The target is methylated-DNA--protein-cysteine methyltransferase from Betaproteobacteria.

Target sequence: MSSALPPLPMTDDSVFTPIPTRWDAVLDLPFGRLGLRCTTERVLALEYLPASTPAQAPASALGREVQAQLQAYCHDPDHRFDLPLDDVGTIFQRRVWALLRAIPRGRTLRYGEAAAQLGSAARAVGQACAANPFAPVVPCHRIVARAGLGGFAHSTDAQGELLRIKRWLLQHEGAMA

Starting minibinder: SSKDLIIRLPLPNGEKFNISAEAIFNIGDYNKLSEEDKEKFDRVWEEYDIFELKEMAIEEAKR

Predicted complex (target, then binder):
Amino acid sequence: MSSALPPLPMTDDSVFTPIPTRWDAVLDLPFGRLGLRCTTERVLALEYLPASTPAQAPASALGREVQAQLQAYCHDPDHRFDLPLDDVGTIFQRRVWALLRAIPRGRTLRYGEAAAQLGSAARAVGQACAANPFAPVVPCHRIVARAGLGGFAHSTDAQGELLRIKRWLLQHEGAMA
Amino acid sequence: SSKDLIIRLPLPNGEKFNISAEAIFNIGDYNKLSEEDKEKFDRVWEEYDIFELKEMAIEEAKR
């Protein structure tokens, strides 16, 4: 079966009607809103959400620990995440996500550079980044297009909320001015 | 969706390349593309950031 469209999570985020949330928390962080799904023992998903998404405090001990570590990271970009992430993804996806976590704070790779290290192609790395279930703990913001953010030919979309989040993370980490 | 989401990718060299959002983000849908479209898409990944592509898909879904 072909997989679903990339997570376009906005279909369930009505502000005016209480809708059963698919999130165990919606964290309000300096870069924006981050949705959390977790069990008592594992983080299942971390996902950037629209700024309009109502905040929702974590109700579990793991959820509160996730919030605390993300807050620590937002205060200190050298914070090392120590969270029990769910064991998911294809072998290739996990290789890409492990490479992402190995990129030092303040550094980036281009898609082609990451692909060369993995013996793969830029498209395959890009698709694995899009499938990252644990942003920004698995830091897919550290792989960038050749021209960078808002570079040549892409200026019309430089104001998008997801690009603003990526800019914030890279500036926070000292990878970008 | 009952409607295919088609993303128009303006390229630096003036070319216009249309691709489904599904093919951008899903390997199964990518594999269904023509060989010509696969080659065009593979060539452009250095020009587009995945956050940018996600934003384009979100905006197209609103139409």

All structures and binding outcomes here were computed, and none was measured in an experiment.

The first candidate carried L9I, in the binder's first strand, and scored above the starting design. Neither leucine nor isoleucine kept a steady contact with the target, but the binder settled into a different pose. Binder D49 came to rest against target Y111 and V144, and binder E52 against target F152, while binder K54 lost its hydrogen bond to the backbone of target A130. Isoleucine branches close to the backbone and tends to suit strands, so it may have helped indirectly through the fold. This candidate became the current lead.

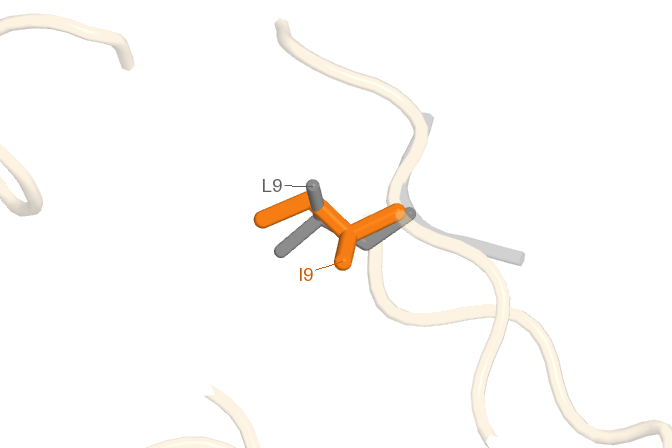
L9I is shown with the old side chain in gray and the new in orange; target residues, blue in close-ups, are too distant to appear here. Here and below, any dashes link polar atoms that lie close in one sampled model; some don't hold up in repeat predictions, and the text doesn't count them.

Next came F41M in the binder's helix 3 together with E55R in helix 4. Computed binding went down sharply, and the complex could not be modelled with confidence. In the current lead, F41 lay against target R123, while E55 nestled against target G160, L162 and L163 and hydrogen-bonded to the backbone from E161 through L163. Arginine cannot accept hydrogen bonds as glutamate does, which offered a possible cause, although this pair could not separate the edits. Neither was kept.

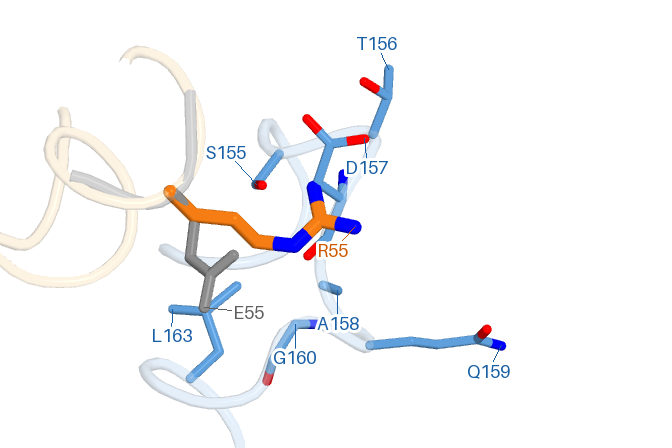
E55R is laid onto the earlier design's pose, beside target S155 through G160 and L163.

F51A, in helix 4, made a poorer predicted binder than the current lead. The phenylalanine had sat among target Y48, C140, H141, L162 and K166. Alanine retained only L162 from that group, touching target M1 and L163 instead, and binder D49 slipped away from target Y111 and V144. A methyl group probably could not fill the space that the aromatic ring had occupied, and F51 stayed.

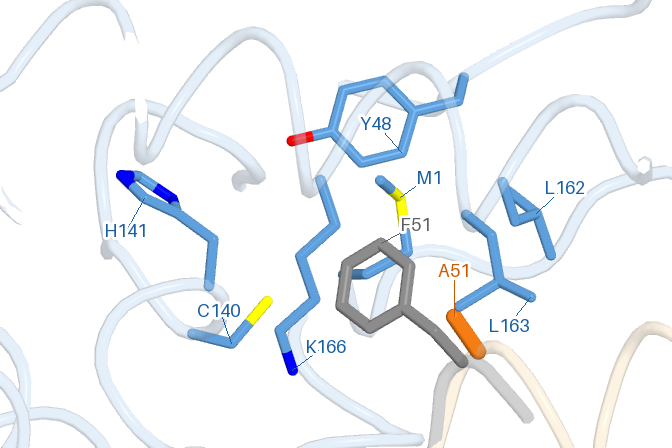
F51A appears among target M1, Y48, C140, H141, L162, L163 and K166.

Farther along helix 4, E59K reversed a charge and brought a predicted loss. The glutamate had no lasting partner on the target, whereas lysine reached target D157. Binder D49 also traded its contacts with target Y111 and V144 for a hydrogen bond to the backbone of target A145. A lysine near an aspartate looks attractive, but any benefit may have been outweighed by the rearrangement elsewhere. The edit was dropped.

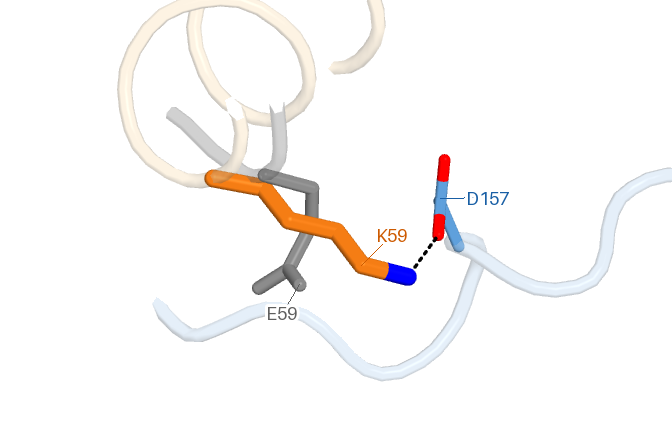
E59K is shown beside target D157.

A candidate combining E47K in helix 3 with I50A in helix 4 scored far below the current lead. E47 had formed a salt bridge with target R146; lysine gave this up and only grazed target A145. A50 preserved the isoleucine's backbone hydrogen bond to target Y111 and its contact with target A130. Elsewhere, binder K54 regained its bond to A130, but binder D49 lost target V144 and binder E55 lost target L163. Putting a positive charge near an arginine was a plausible cause, though the smaller side chain at position 50 could also have contributed.

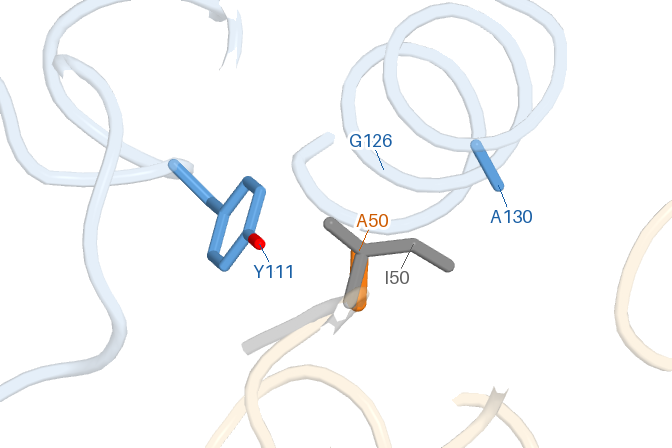
I50A is drawn with target Y111, G126 and A130.

With E46P in helix 3 and E52G in helix 4, the predicted loss was large. E46 had only brushed target A145 and R146, while E52 had leaned on target F152 and L163. No reliable pose emerged from which to read the new contacts. Proline interrupts a helix's hydrogen bonding and glycine makes its backbone more flexible, so the pair may have unsettled the helices that faced the target.

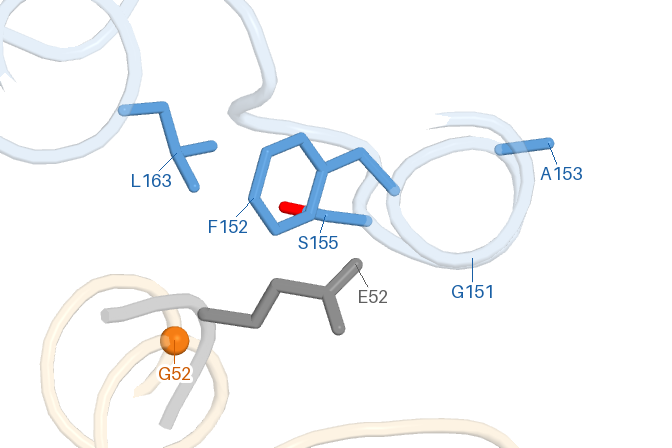
E52G is laid onto the earlier design's pose, near target G151, F152, A153, S155 and L163.

E52V and I58M, both in helix 4, gave a candidate that was inferior by the score. Valine held on to target L163 but lost target F152, and methionine touched target L162 just as isoleucine had. Binder Y48 picked up F152 and binder I50 reached target C129, while binder D49 parted from target Y111 and V144. With contacts both gained and lost, no single cause stood out, and the current lead remained.

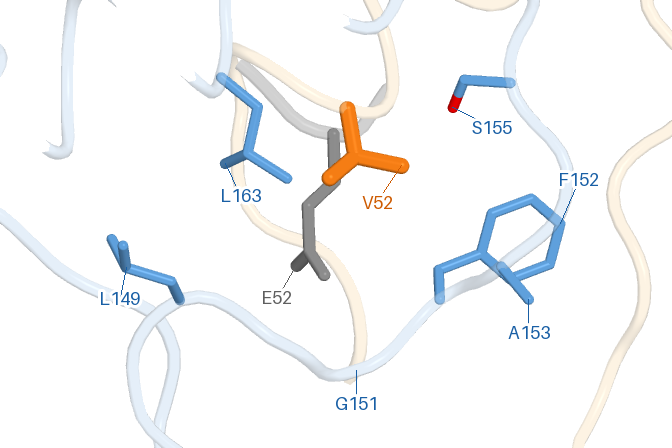
E52V is shown with target L149, G151, F152, A153, S155 and L163.

E55R was then tried alone, and computed binding fell steeply. Once again the binder could not be placed confidently, so this edit was enough to produce that result without F41M. The original glutamate had bonded to the backbone of target E161, L162 and L163, at the beginning of a helix. Exposed backbone NH groups at such a site welcome a negatively charged acceptor, and a long, positive arginine was probably a poor match for them.

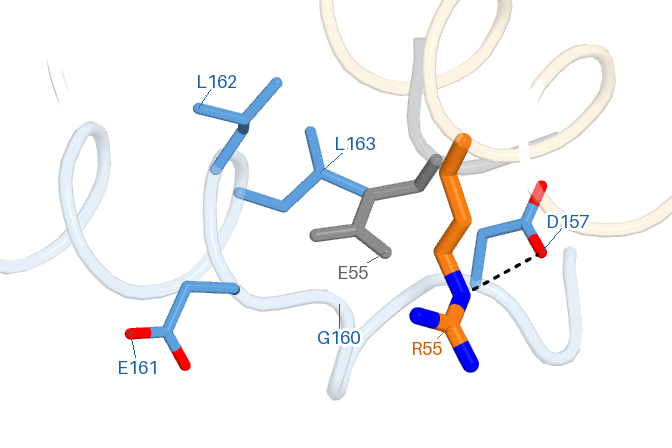
E55R appears alongside target D157, G160, E161, L162 and L163.

Pairing Y30F in helix 2 with I58V in helix 4 produced a much poorer predicted binder. Y30 had rested on target R123 and I58 on target L162, but neither replacement held a steady contact. The pose moved, binder N26 lost its backbone hydrogen bond to target Q127, and binder D49 lost target V144. Each edit removed very little, a hydroxyl or a methyl group, yet trimming both sites together may have loosened the binder's seating.

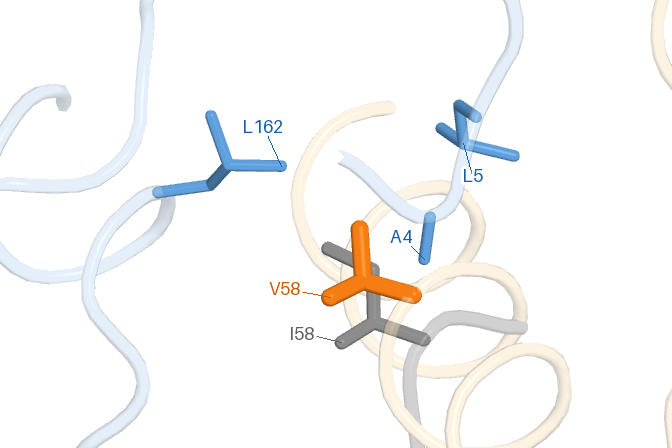
I58V is drawn with target A4, L5 and L162.

Y30F returned alongside I7L in the first strand, and the candidate scored below the current lead. Position 7 had no stable contact with the target in either form. This time F30 stayed against target R123, so the hydroxyl was not required for that contact. The losses lay farther away, between binder D49 and target Y111 and V144, and between binder E55 and target L163. They suggested an indirect effect that could have come from either edit.

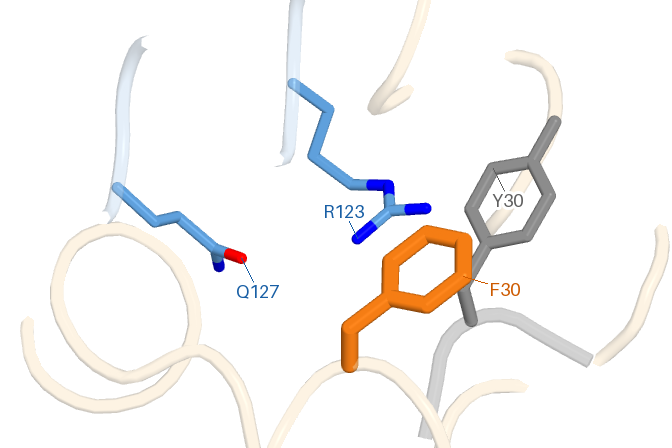
Y30F is shown near target R123 and Q127.

The single edit F41H, in helix 3, sent computed binding down. Histidine lay against target R123 as phenylalanine had, and nothing changed elsewhere, so the contacts did not explain the result. One possibility was that a more polar ring suited this position less well. The current lead still carried only L9I.

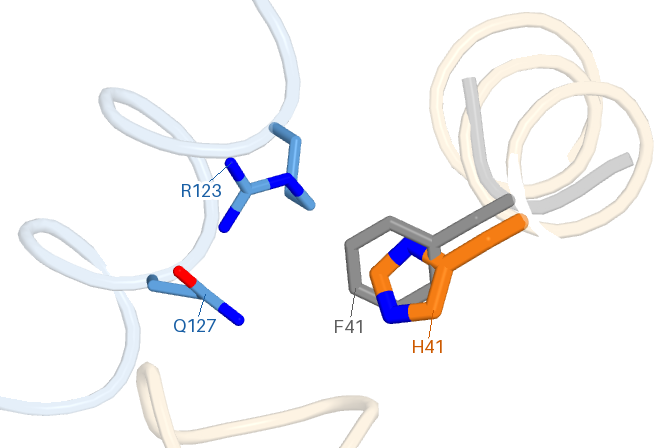
F41H appears with target R123 and Q127.

I27A in helix 2 and I50V in helix 4 together delivered a predicted gain. Position 27 only skimmed target Q127, before and after. V50 kept the backbone hydrogen bond to target Y111 and the contact with target A130, and now also fitted against Y111 and target G126. Binder W45 moved from target A122 to Q127, binder F51 added target L163, and binder D49 exchanged target Y111 and V144 for a hydrogen bond to the backbone of target A145. The slightly smaller valine may have let the helix sit more snugly, though I27A could have played a part. Both edits joined L9I in the current lead.

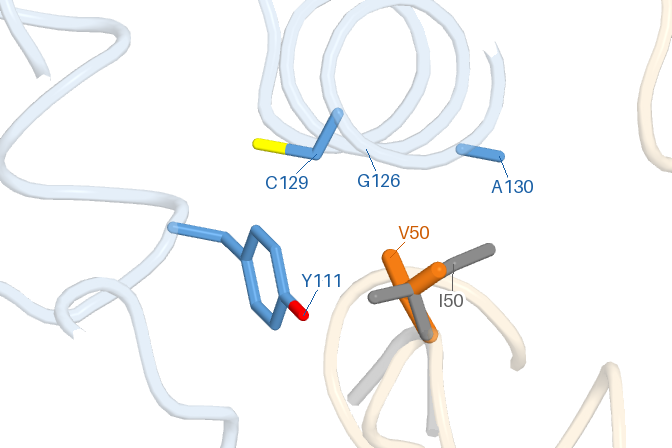
I50V is shown among target Y111, G126, C129 and A130.

D42E and E47L, both in helix 3, proved inferior by the score to this updated lead. The longer acid at position 42 preserved the salt bridge with target R123 and also lay against that residue. Leucine at position 47 replaced the salt bridge to target R146 with a nonpolar contact on target F152. Binder D49 rested on target Y111 and A145 but lost its hydrogen bond to the latter, and binder W45 and F51 gave up their newly acquired contacts. As with E47K, losing the charge pairing with R146 was a reasonable but unisolated explanation.

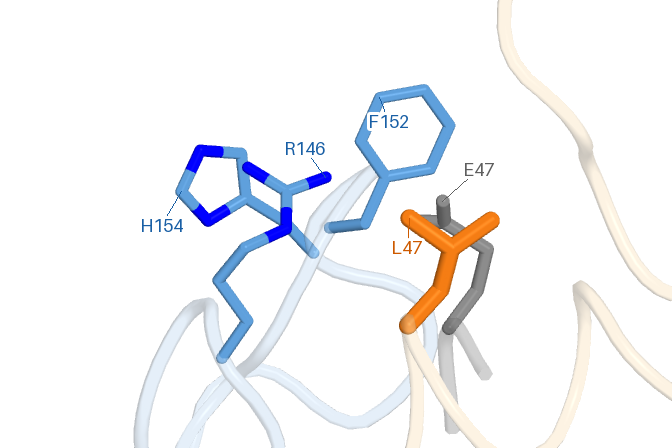
E47L is drawn beside target R146, F152 and H154.

Another candidate joined D42Q in helix 3 to E52S in helix 4, and it was a poorer predicted binder. Neutral glutamine lost the salt bridge to target R123 and made only glancing contact with target A121 through R123. Serine left target L163 to sit against target G150 and hydrogen-bond to its backbone. Binder A23 gained a backbone hydrogen bond to target Q127, and binder W45 regained target A122. These additions may have been too little to offset the change at position 42, and the pair was set aside.

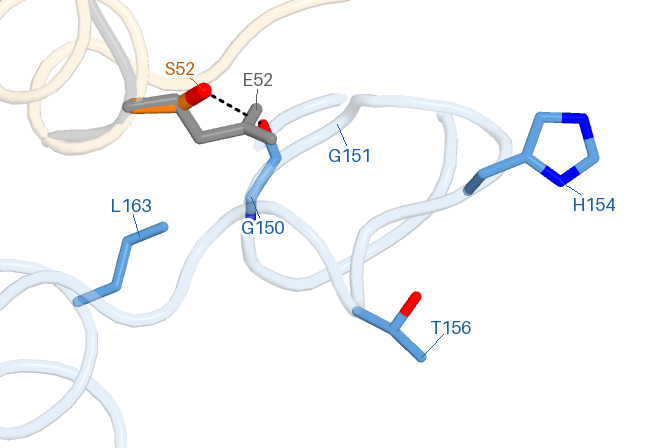
E52S is shown with target G150, G151, H154, T156 and L163.

Computed binding went down with I24V in helix 1 and E46K in helix 3. Position 24 bonded to target Q127 through its backbone, and valine did so too. E46 had lacked a steady partner, while lysine lightly touched target A145 and R146. Binder A23 gained a backbone bond to Q127, and binder W45 shifted from Q127 to target A122. Repulsion between the new lysine and R146 may have mattered, but these modest contact changes left the cause uncertain.

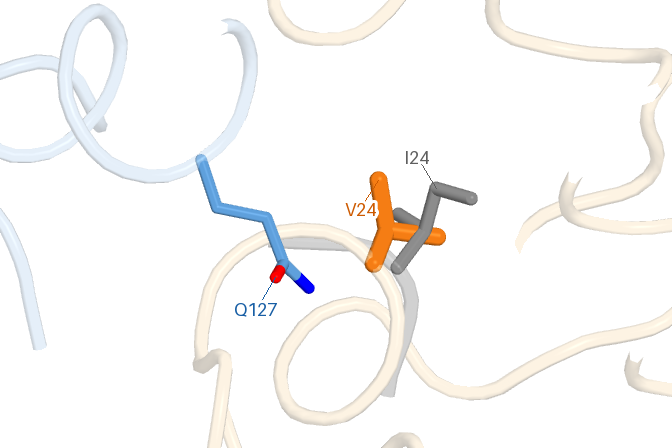
I24V appears next to target Q127.

F41V in helix 3 was combined with E52S in helix 4, and the candidate scored above the current lead. Phenylalanine had lain against target R123 and Q127, whereas valine scarcely reached R123. Serine again exchanged target L163 for contact with target G150 and a hydrogen bond to its backbone. Binder D49 recovered target Y111 and lost its bond to target A145, while binder V50 shifted its side-chain contact from Y111 to target C129. The salt bridge between binder D42 and R123 disappeared, so a predicted gain was possible without it.

Because the same serine bond had appeared in the losing candidate with D42Q, it could not guarantee an improvement. The smaller, still nonpolar residue at position 41 may have allowed a seating that made better use of it. Both edits were carried forward.

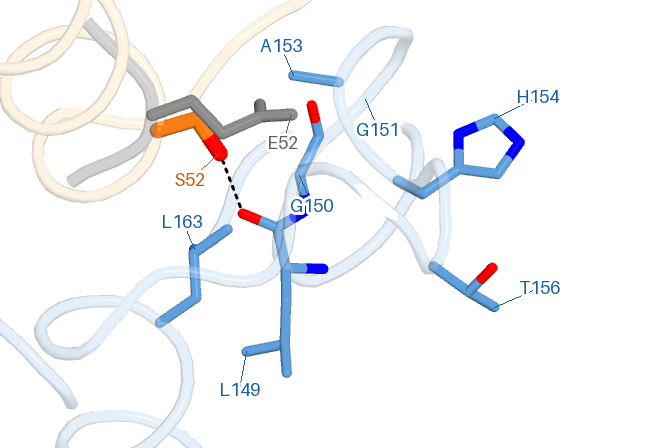
E52S is drawn among target L149, G150, G151, A153, H154, T156 and L163.

P10L in the first strand and K54R in helix 4 brought a large predicted loss. Proline had brushed target F152, and leucine found no steady partner. K54 had rested on target A130 and hydrogen-bonded to its backbone, but arginine lay against target L8 and L162 instead. The pose changed, and binder V50 lost target C129, although binder V41 gained contact with target R123 and binder E55 with L162. Losing the tether to A130, or the backbone restraint of proline, could have displaced the binder. Neither edit was kept.

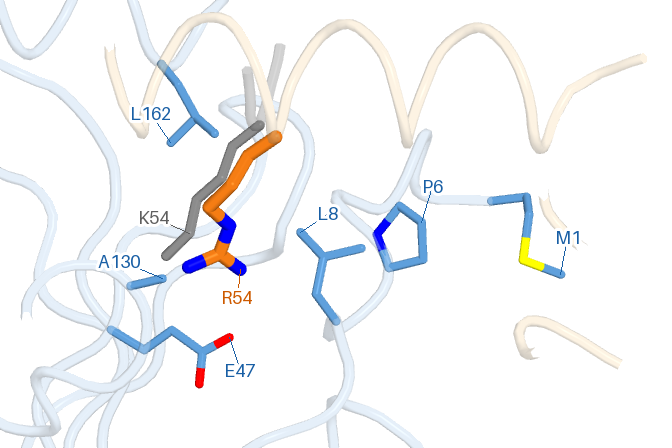
K54R is shown with target M1, P6, L8, E47, A130 and L162.

The best design overall carried L9I, I27A, F41V, I50V and E52S. It scored far above the starting design, and its interface was predicted with confidence.

Final sequence: SSKDLIIRIPLPNGEKFNISAEAIFNAGDYNKLSEEDKEKVDRVWEEYDVFSLKEMAIEEAKR

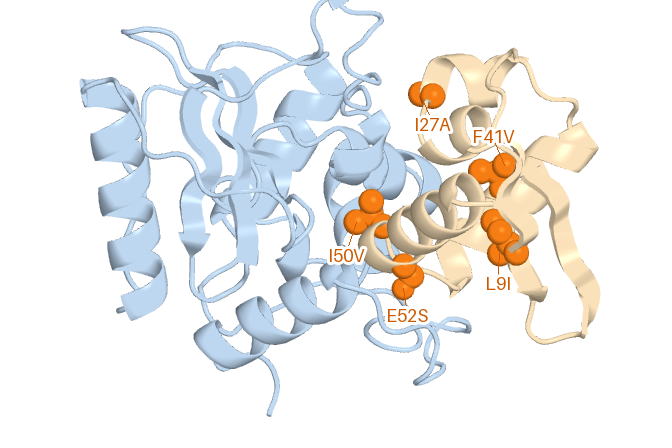
The final complex is shown with the target in pale blue, the binder in pale orange and the side chains that differ from the start as orange spheres.

For this target, the predictions favored an interface built around the binder's helix 4 and the residues just before it. Single edits gave the clearest support to a large aromatic residue at position 51, among target Y48, C140, H141, L162 and K166, and to an acidic hydrogen-bond acceptor at position 55, facing the target backbone around L162. Paired edits pointed more tentatively to a compact nonpolar valine at 50 near target C129 and A130, a small polar serine at 52 beside target G150, a lysine at 54 bonding to A130, and an acid at 47 opposite target R146.

Around that core, the best design kept binder D49 in a salt bridge with target K166, binder W45 and Y30 against target R123, and binder P12 and Y48 against target F152. Binder F25 met target A130, and the backbone of binder A23 and I24 bonded to target Q127. Most of these supporting positions were never varied. The predictions also preferred isoleucine to leucine at binder position 9, away from the interface, and accommodated small nonpolar residues at 27 and 41.

The changes to avoid in the binder, by these predictions, were arginine at 55, alanine at 51, histidine at 41 and lysine at 59. With less certainty, the predictions also disfavored positive charges near target R146, proline or glycine in the contacting helices, and trimming binder positions 30 and 58 together.